The binder covered a largely helical surface of GatD, a subunit of lipid II isoglutaminyl synthase from the Terrabacteria group. Two helices of the 80-residue minibinder lay across hydrophobic side chains and a proline-containing loop, with lysines and arginines nearby.

Target sequence: MTHIRIIQLYPRHMNLYGDQGNVLVLRKRLEWRGFDVEVIDHDPGDETDFATGEIFVGGGGQDSGQEIIQDDLQAHGEQLRELVNGGTPMLLVCGMYQLFGRRFVTTEGTELRGINALGVETRAGEERLIGNITLENEQFGRIVGYENHSGQTFLDEGVTPLGKVVRGVGNNSIDGHEGVLQNNVIATYLHGPVLPKNPRLADFLIEAALKRRGMDSELAPLDIDTLAGEAQRVAMGRTR

Starting binder: MKRVLELGQLIVQSEVSSAEDPEDLVDFLAEFGEKLMNFVDSLEDKKEVIKSILKTVPSTRKFSDETMNKIRKALYKLIQ

Here is the predicted structure of the unmutated complex.
Amino acid sequence: MTHIRIIQLYPRHMNLYGDQGNVLVLRKRLEWRGFDVEVIDHDPGDETDFATGEIFVGGGGQDSGQEIIQDDLQAHGEQLRELVNGGTPMLLVCGMYQLFGRRFVTTEGTELRGINALGVETRAGEERLIGNITLENEQFGRIVGYENHSGQTFLDEGVTPLGKVVRGVGNNSIDGHEGVLQNNVIATYLHGPVLPKNPRLADFLIEAALKRRGMDSELAPLDIDTLAGEAQRVAMGRTR
Amino acid sequence: MKRVLELGQLIVQSEVSSAEDPEDLVDFLAEFGEKLMNFVDSLEDKKEVIKSILKTVPSTRKFSDETMNKIRKALYKLIQ
């Protein structure tokens, strides 16, 4: 039985919107397909061997939580950049998305350094962007979720957004796009968690992990995913 | 049946965590609950779906007794 390791980044401080549910979705989808899953939590001070991680998941936190993890994140920055560039699949939500960029400037003017693994930079905005959001993407189709952020994220030239905004705002109030797809990293403001209604995102991460292990990455279809499609349709019909 | 409940629970957790308006949440749970019940055949299994949702909501986030009663009423109405 193949054993897949998921590393959860800073779950004690970076789990503002139940983003640990993303790990549960990945775990269940792997188990339903006959894989063993080990979930390893990494918090500041832990002796975690990131090289053994096959999928990384990191969630959002308040500015204070991001400050608390800052020194530990920076200490691992070079290795995390190498993992991103080497094609390690990752899901990075909200605060962790911001910190994997060059920097984040808070509403109080405090600058939190990023680890510069993703081609983005974030600045505080004037208003909080809250609500249901729908994206379209050629590879993933429709992506449905919920955003709640004040940061304005700007992508470097040539960086691919996760999707085009059909409803909602996304990365910033200007360009009509949301998130980043860089190598095998999905980074997004969609949370609450994002994966249950978006199984194609979950399976993208799983397929990447299996391919990098030299395994057959063609995943058996899950007939239960028609339920996720129904959830998307119901969610899109809601008013804000 | 086990997968239906597990995925359904995760979807419910997602919507409950992000809900701004309790009445909108009640409407979502009723509509999604109906879709979820289409994956099971027996009245017994449909009741299990309802119980799973009613357990998941308060374990995810606290709501008033009035809201919880509305959710309960809306879900049990689905099995007539």

All structures and binding effects here were computed, and none was checked by experiment. Each mutant was made from, and compared with, the best binder so far, called the template.

## Mutant 1: position 3

R to K at position 3 replaced a first-helix arginine that lay against target W32 and hydrogen-bonded to its backbone. Predicted binding was essentially unchanged, so the template stayed. Lysine kept the packing without the hydrogen bond, suggesting that the bond contributed little.

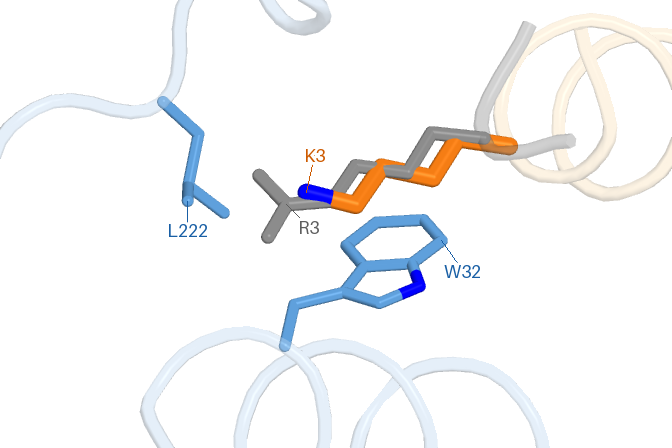
R to K at position 3 near target W32 and L222, with the old side chain gray, the new one orange and target residues blue. Throughout, dashed lines are the polar contacts of just the one model drawn; some don't hold up in repeat predictions, and the text doesn't count them.

## Mutant 2: position 39

In the second helix, F to M at position 39 removed a ring touching target I224, T226 and L227. The mutant ranked about the same and was not kept. Methionine still reached I224 and L227, which apparently sufficed.

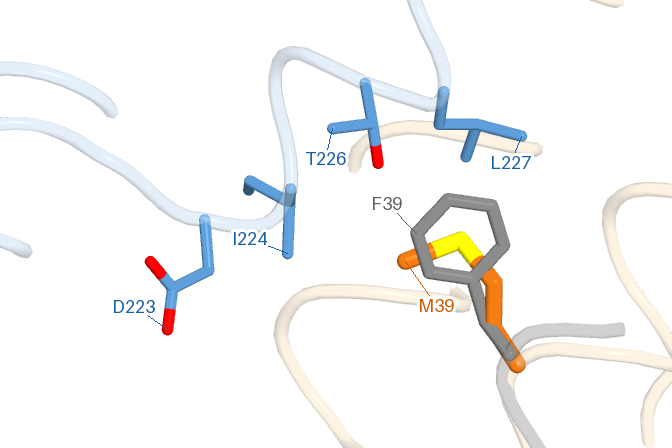
F to M at position 39, with target I224, T226 and L227.

## Mutant 3: position 28

F to V at position 28 shortened a second-helix side chain resting on target V234 and R238. The predicted effect was neutral, and phenylalanine stayed. Valine touched only R238, so the ring's contact with V234 seemed dispensable in this template.

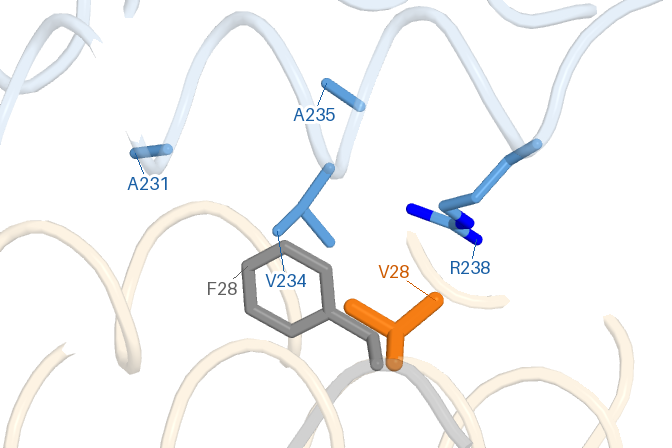
F to V at position 28, beside target V234 and R238.

## Mutant 4: position 36

L to F at position 36 enlarged a second-helix residue touching target L227. This was predicted to improve binding greatly, and the mutant became the template. Phenylalanine had the same partner, but binder I11 gained contacts with target L227 and A228. The ring may have helped indirectly, by adjusting how the helices sat on this hydrophobic patch.

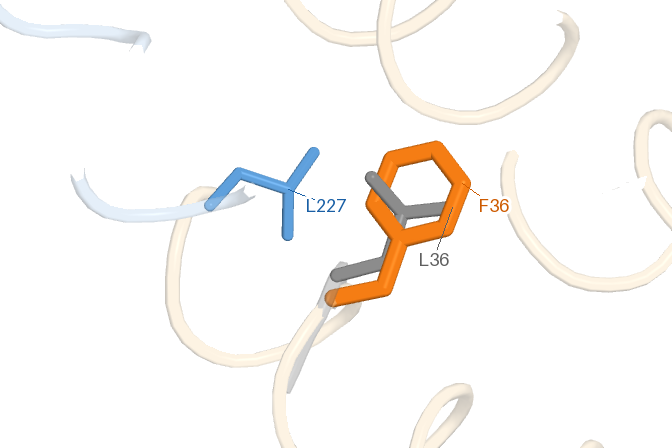
L to F at position 36, against target L227.

## Mutant 5: positions 10 and 15

L to P at position 10 came with E to D at position 15, both in the first helix. The leucine had contacted target L24, V25 and P196, while the glutamate formed salt bridges with target K197 and R238. The pair ranked far worse and was dropped. The binder could not be placed reliably, leaving its contacts unknown. Proline could have disrupted the helix, and the shorter aspartate could have strained the salt bridges, but neither was tested alone.

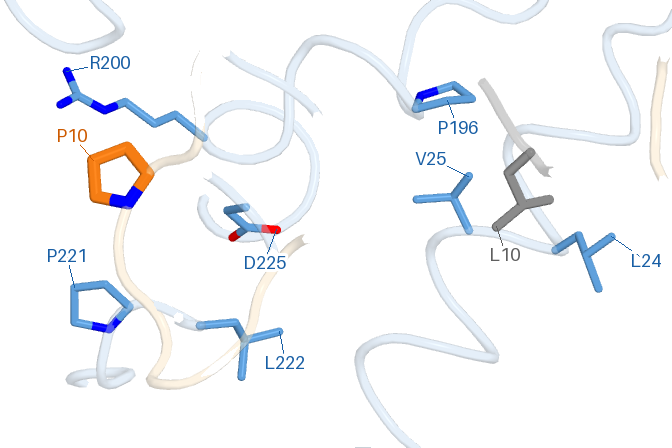
L to P at position 10, overlaid on the earlier design's pose near target L24, V25 and P196.

## Mutant 6: position 24

D to R at position 24 reversed the charge of a second-helix residue salt-bridged to target R238. The prediction hardly moved, and the template stood. Arginine instead leaned on target R240 and hydrogen-bonded to its backbone, perhaps offsetting the lost bridge.

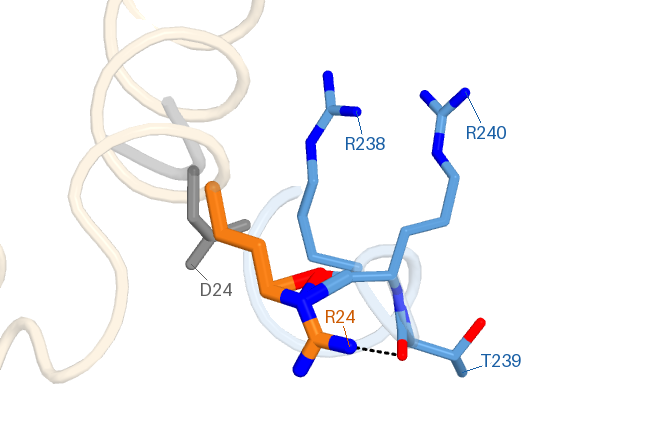
D to R at position 24, with target R238 and R240.

## Mutant 7: position 14

S to H at position 14 replaced a small first-helix residue tucked against target P193 and P196 and hydrogen-bonded to the P193 backbone. The mutant came out far behind in the prediction and was discarded. Histidine bonded to the backbones of target G192 and P193 and touched K197, but binder V4 lost target I224 and binder I11 lost target A228. Its bulk probably shifted the helix away from those hydrophobic partners.

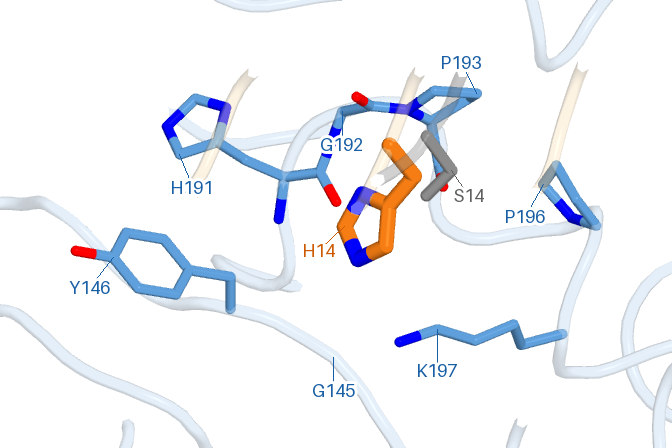
S to H at position 14, beside target G192, P193, P196 and K197.

## Mutant 8: position 3

R to F at position 3 removed the arginine that now touched target I224 as well as W32, still bonding to the latter's backbone. The predicted effect was strongly negative, so arginine remained. Phenylalanine contacted target K28 and W32, while binder E6 lost its packing on K28 and its hydrogen bond to W32, and binder L7 lost target L227. Since lysine had been tolerated, the likely problem was a rigid ring disturbing its neighbors.

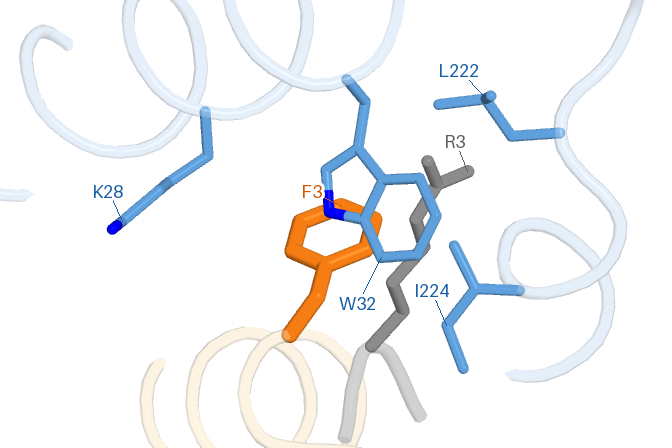
R to F at position 3, among target K28, W32 and I224.

## Mutant 9: position 24

D to Q at position 24 removed the charge paired with target R238. This mutant ranked level with the template and was set aside. Glutamine rested against target R240, again suggesting that the salt bridge was replaceable.

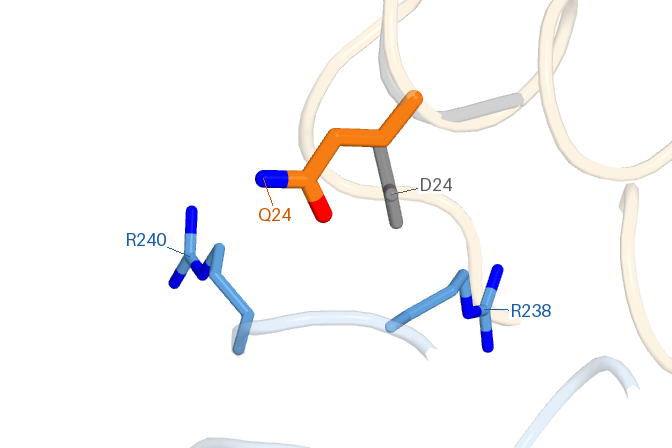
D to Q at position 24, near target R238 and R240.

## Mutant 10: position 8

G to F at position 8 added a ring where the first helix only grazed target L227. The mutant was predicted to bind far worse, and glycine stayed. The ring made hardly any target contact either, while binder I11 lost target L227 and A228. Crowding may have undone the arrangement that accompanied binder F36.

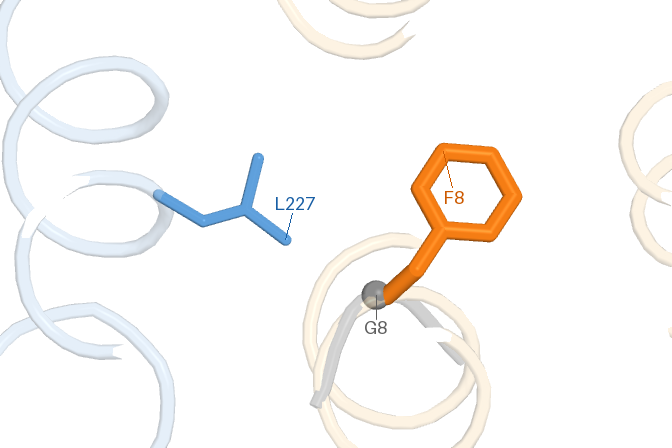
G to F at position 8, with target L227.

## Mutant 11: positions 4 and 7

V to L at position 4 was combined with L to Y at position 7 in the first helix. Both old residues touched target I224, and the leucine also reached target L227. The pair came out ahead in the prediction and became the template. Binder L4 only brushed I224 and L227, whereas Y7 lay against target W32, P196, I224 and A228 and hydrogen-bonded to the P196 backbone. A ring tipped with a hydroxyl plausibly suited this mostly nonpolar site, although the gain could not be assigned to either substitution.

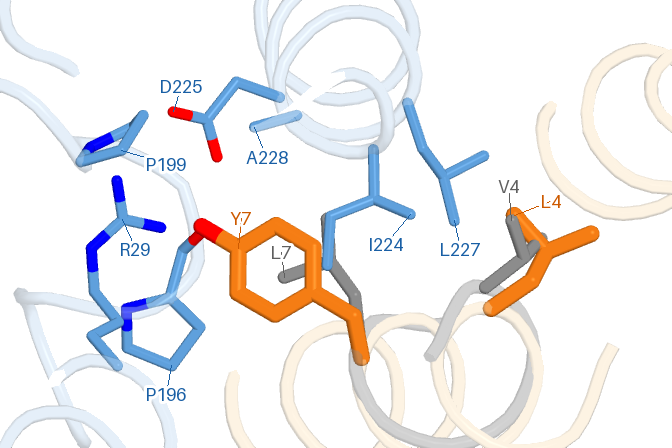
V to L at position 4 and L to Y at position 7, with target P196, I224, L227 and A228.

## Mutant 12: position 10

L to F at position 10 enlarged the side chain covering target L24, V25 and P196. The predicted effect was positive, and the substitution joined the template. Phenylalanine kept those partners and added target K28, probably burying more nonpolar surface, including the lysine's hydrocarbon stem.

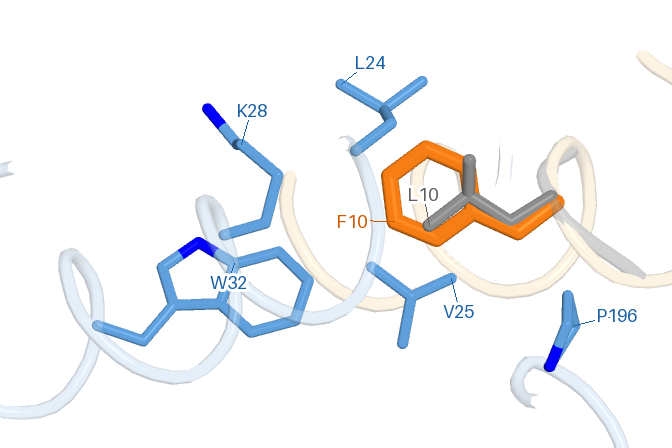
L to F at position 10, against target L24, V25, K28 and P196.

## Mutant 13: position 10

F to K at position 10 exchanged the ring on target L24, V25, K28 and P196 for a charged chain. This was predicted to impair binding and was not kept. Lysine retained only L24 and P196. Thinner hydrophobic coverage, and possibly repulsion from target K28, could explain the decline.

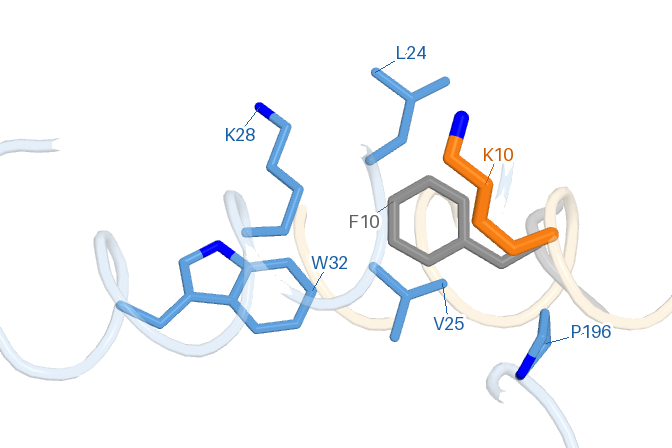
F to K at position 10, near target L24, V25, K28 and P196.

## Mutant 14: position 6

E to Y at position 6 replaced a first-helix glutamate that touched target W32 and formed a salt bridge with target K28. Predicted binding stayed about level, so glutamate remained. Tyrosine contacted only W32, where aromatic packing may have compensated for the missing charge pair.

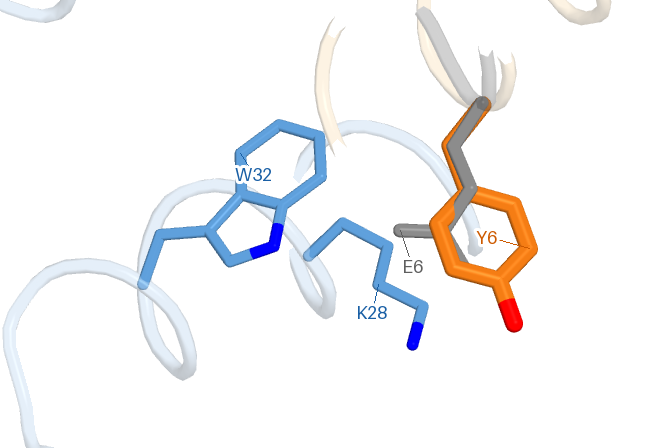
E to Y at position 6, beside target K28 and W32.

## Mutant 15: positions 28 and 31

F to Y at position 28 accompanied E to V at position 31 in the second helix. The phenylalanine had covered target V234, A235 and R238, and the glutamate touched V234. The mutant ranked worse and was dropped. Both new residues kept those partners, and tyrosine added a hydrogen bond to the target A231 backbone. However, binder R3, E6 and F10 lost packing on target I224, W32 and K28, respectively, hinting at a shifted first helix. Either substitution could have been responsible.

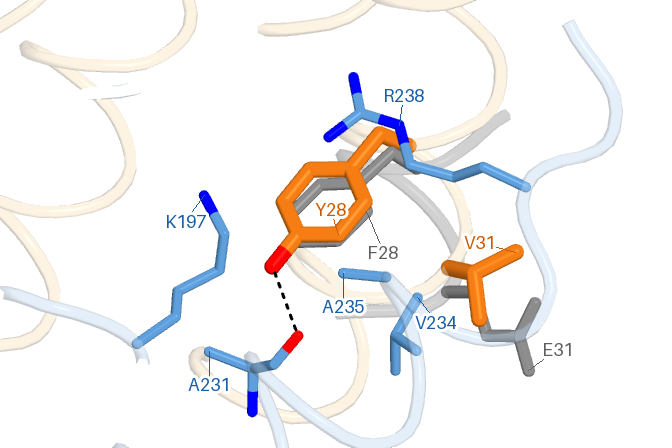
F to Y at position 28 and E to V at position 31, with target A231, V234, A235 and R238.

## Mutant 16: positions 28 and 36

F to Y at position 28 was paired with F to Q at position 36. The former ring had touched target V234, A235 and R238, and the latter target L227. This combination was predicted to bind worse, leaving the template unchanged. Tyrosine again bonded to the target A231 backbone and glutamine still reached L227, but binder S14 lost its contact with target P196 and its hydrogen bond to target K197. Burying either new polar group may have been costly, though their effects were not separated.

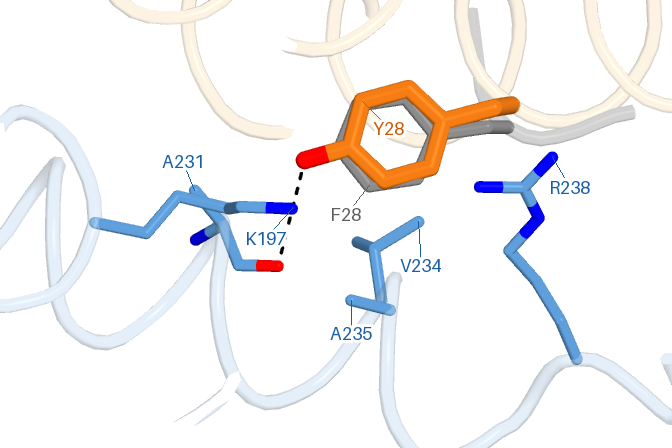
F to Y at position 28, near target A231, V234, A235 and R238.

## What the predictions favored

The best design overall was mutant 12, which carried L4, Y7, F10 and F36. It had a confidently modeled interface and was predicted to bind far better than the start.

Final binder: MKRLLEYGQFIVQSEVSSAEDPEDLVDFLAEFGEKFMNFVDSLEDKKEVIKSILKTVPSTRKFSDETMNKIRKALYKLIQ

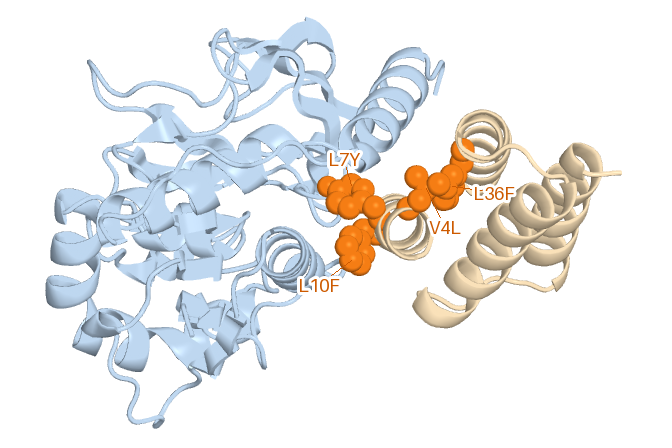
The final complex, with the target pale blue, the binder pale orange and side chains that differ from the start as orange spheres.

The predictions favored aromatic side chains on the target's hydrophobic surface: binder F10 over target L24, V25 and P196, and binder F36 on target L227. Binder Y7, tested only alongside L4, combined packing with a backbone hydrogen bond. Binder I11 and F32 added nonpolar contacts but were never varied, and binder E15 kept its salt bridges to target K197 and R238.

Bulk did not suit every site. The predictions preferred small residues at binder positions 8 and 14, here glycine and serine, and a flexible, positively charged one at position 3. Positions 6, 24, 28 and 39 tolerated the single substitutions tried, even when a salt bridge disappeared. The changes to avoid were rings at 3, 8 or 14, lysine at 10, proline at 10 together with aspartate at 15, and tyrosine at 28 paired with valine at 31 or glutamine at 36.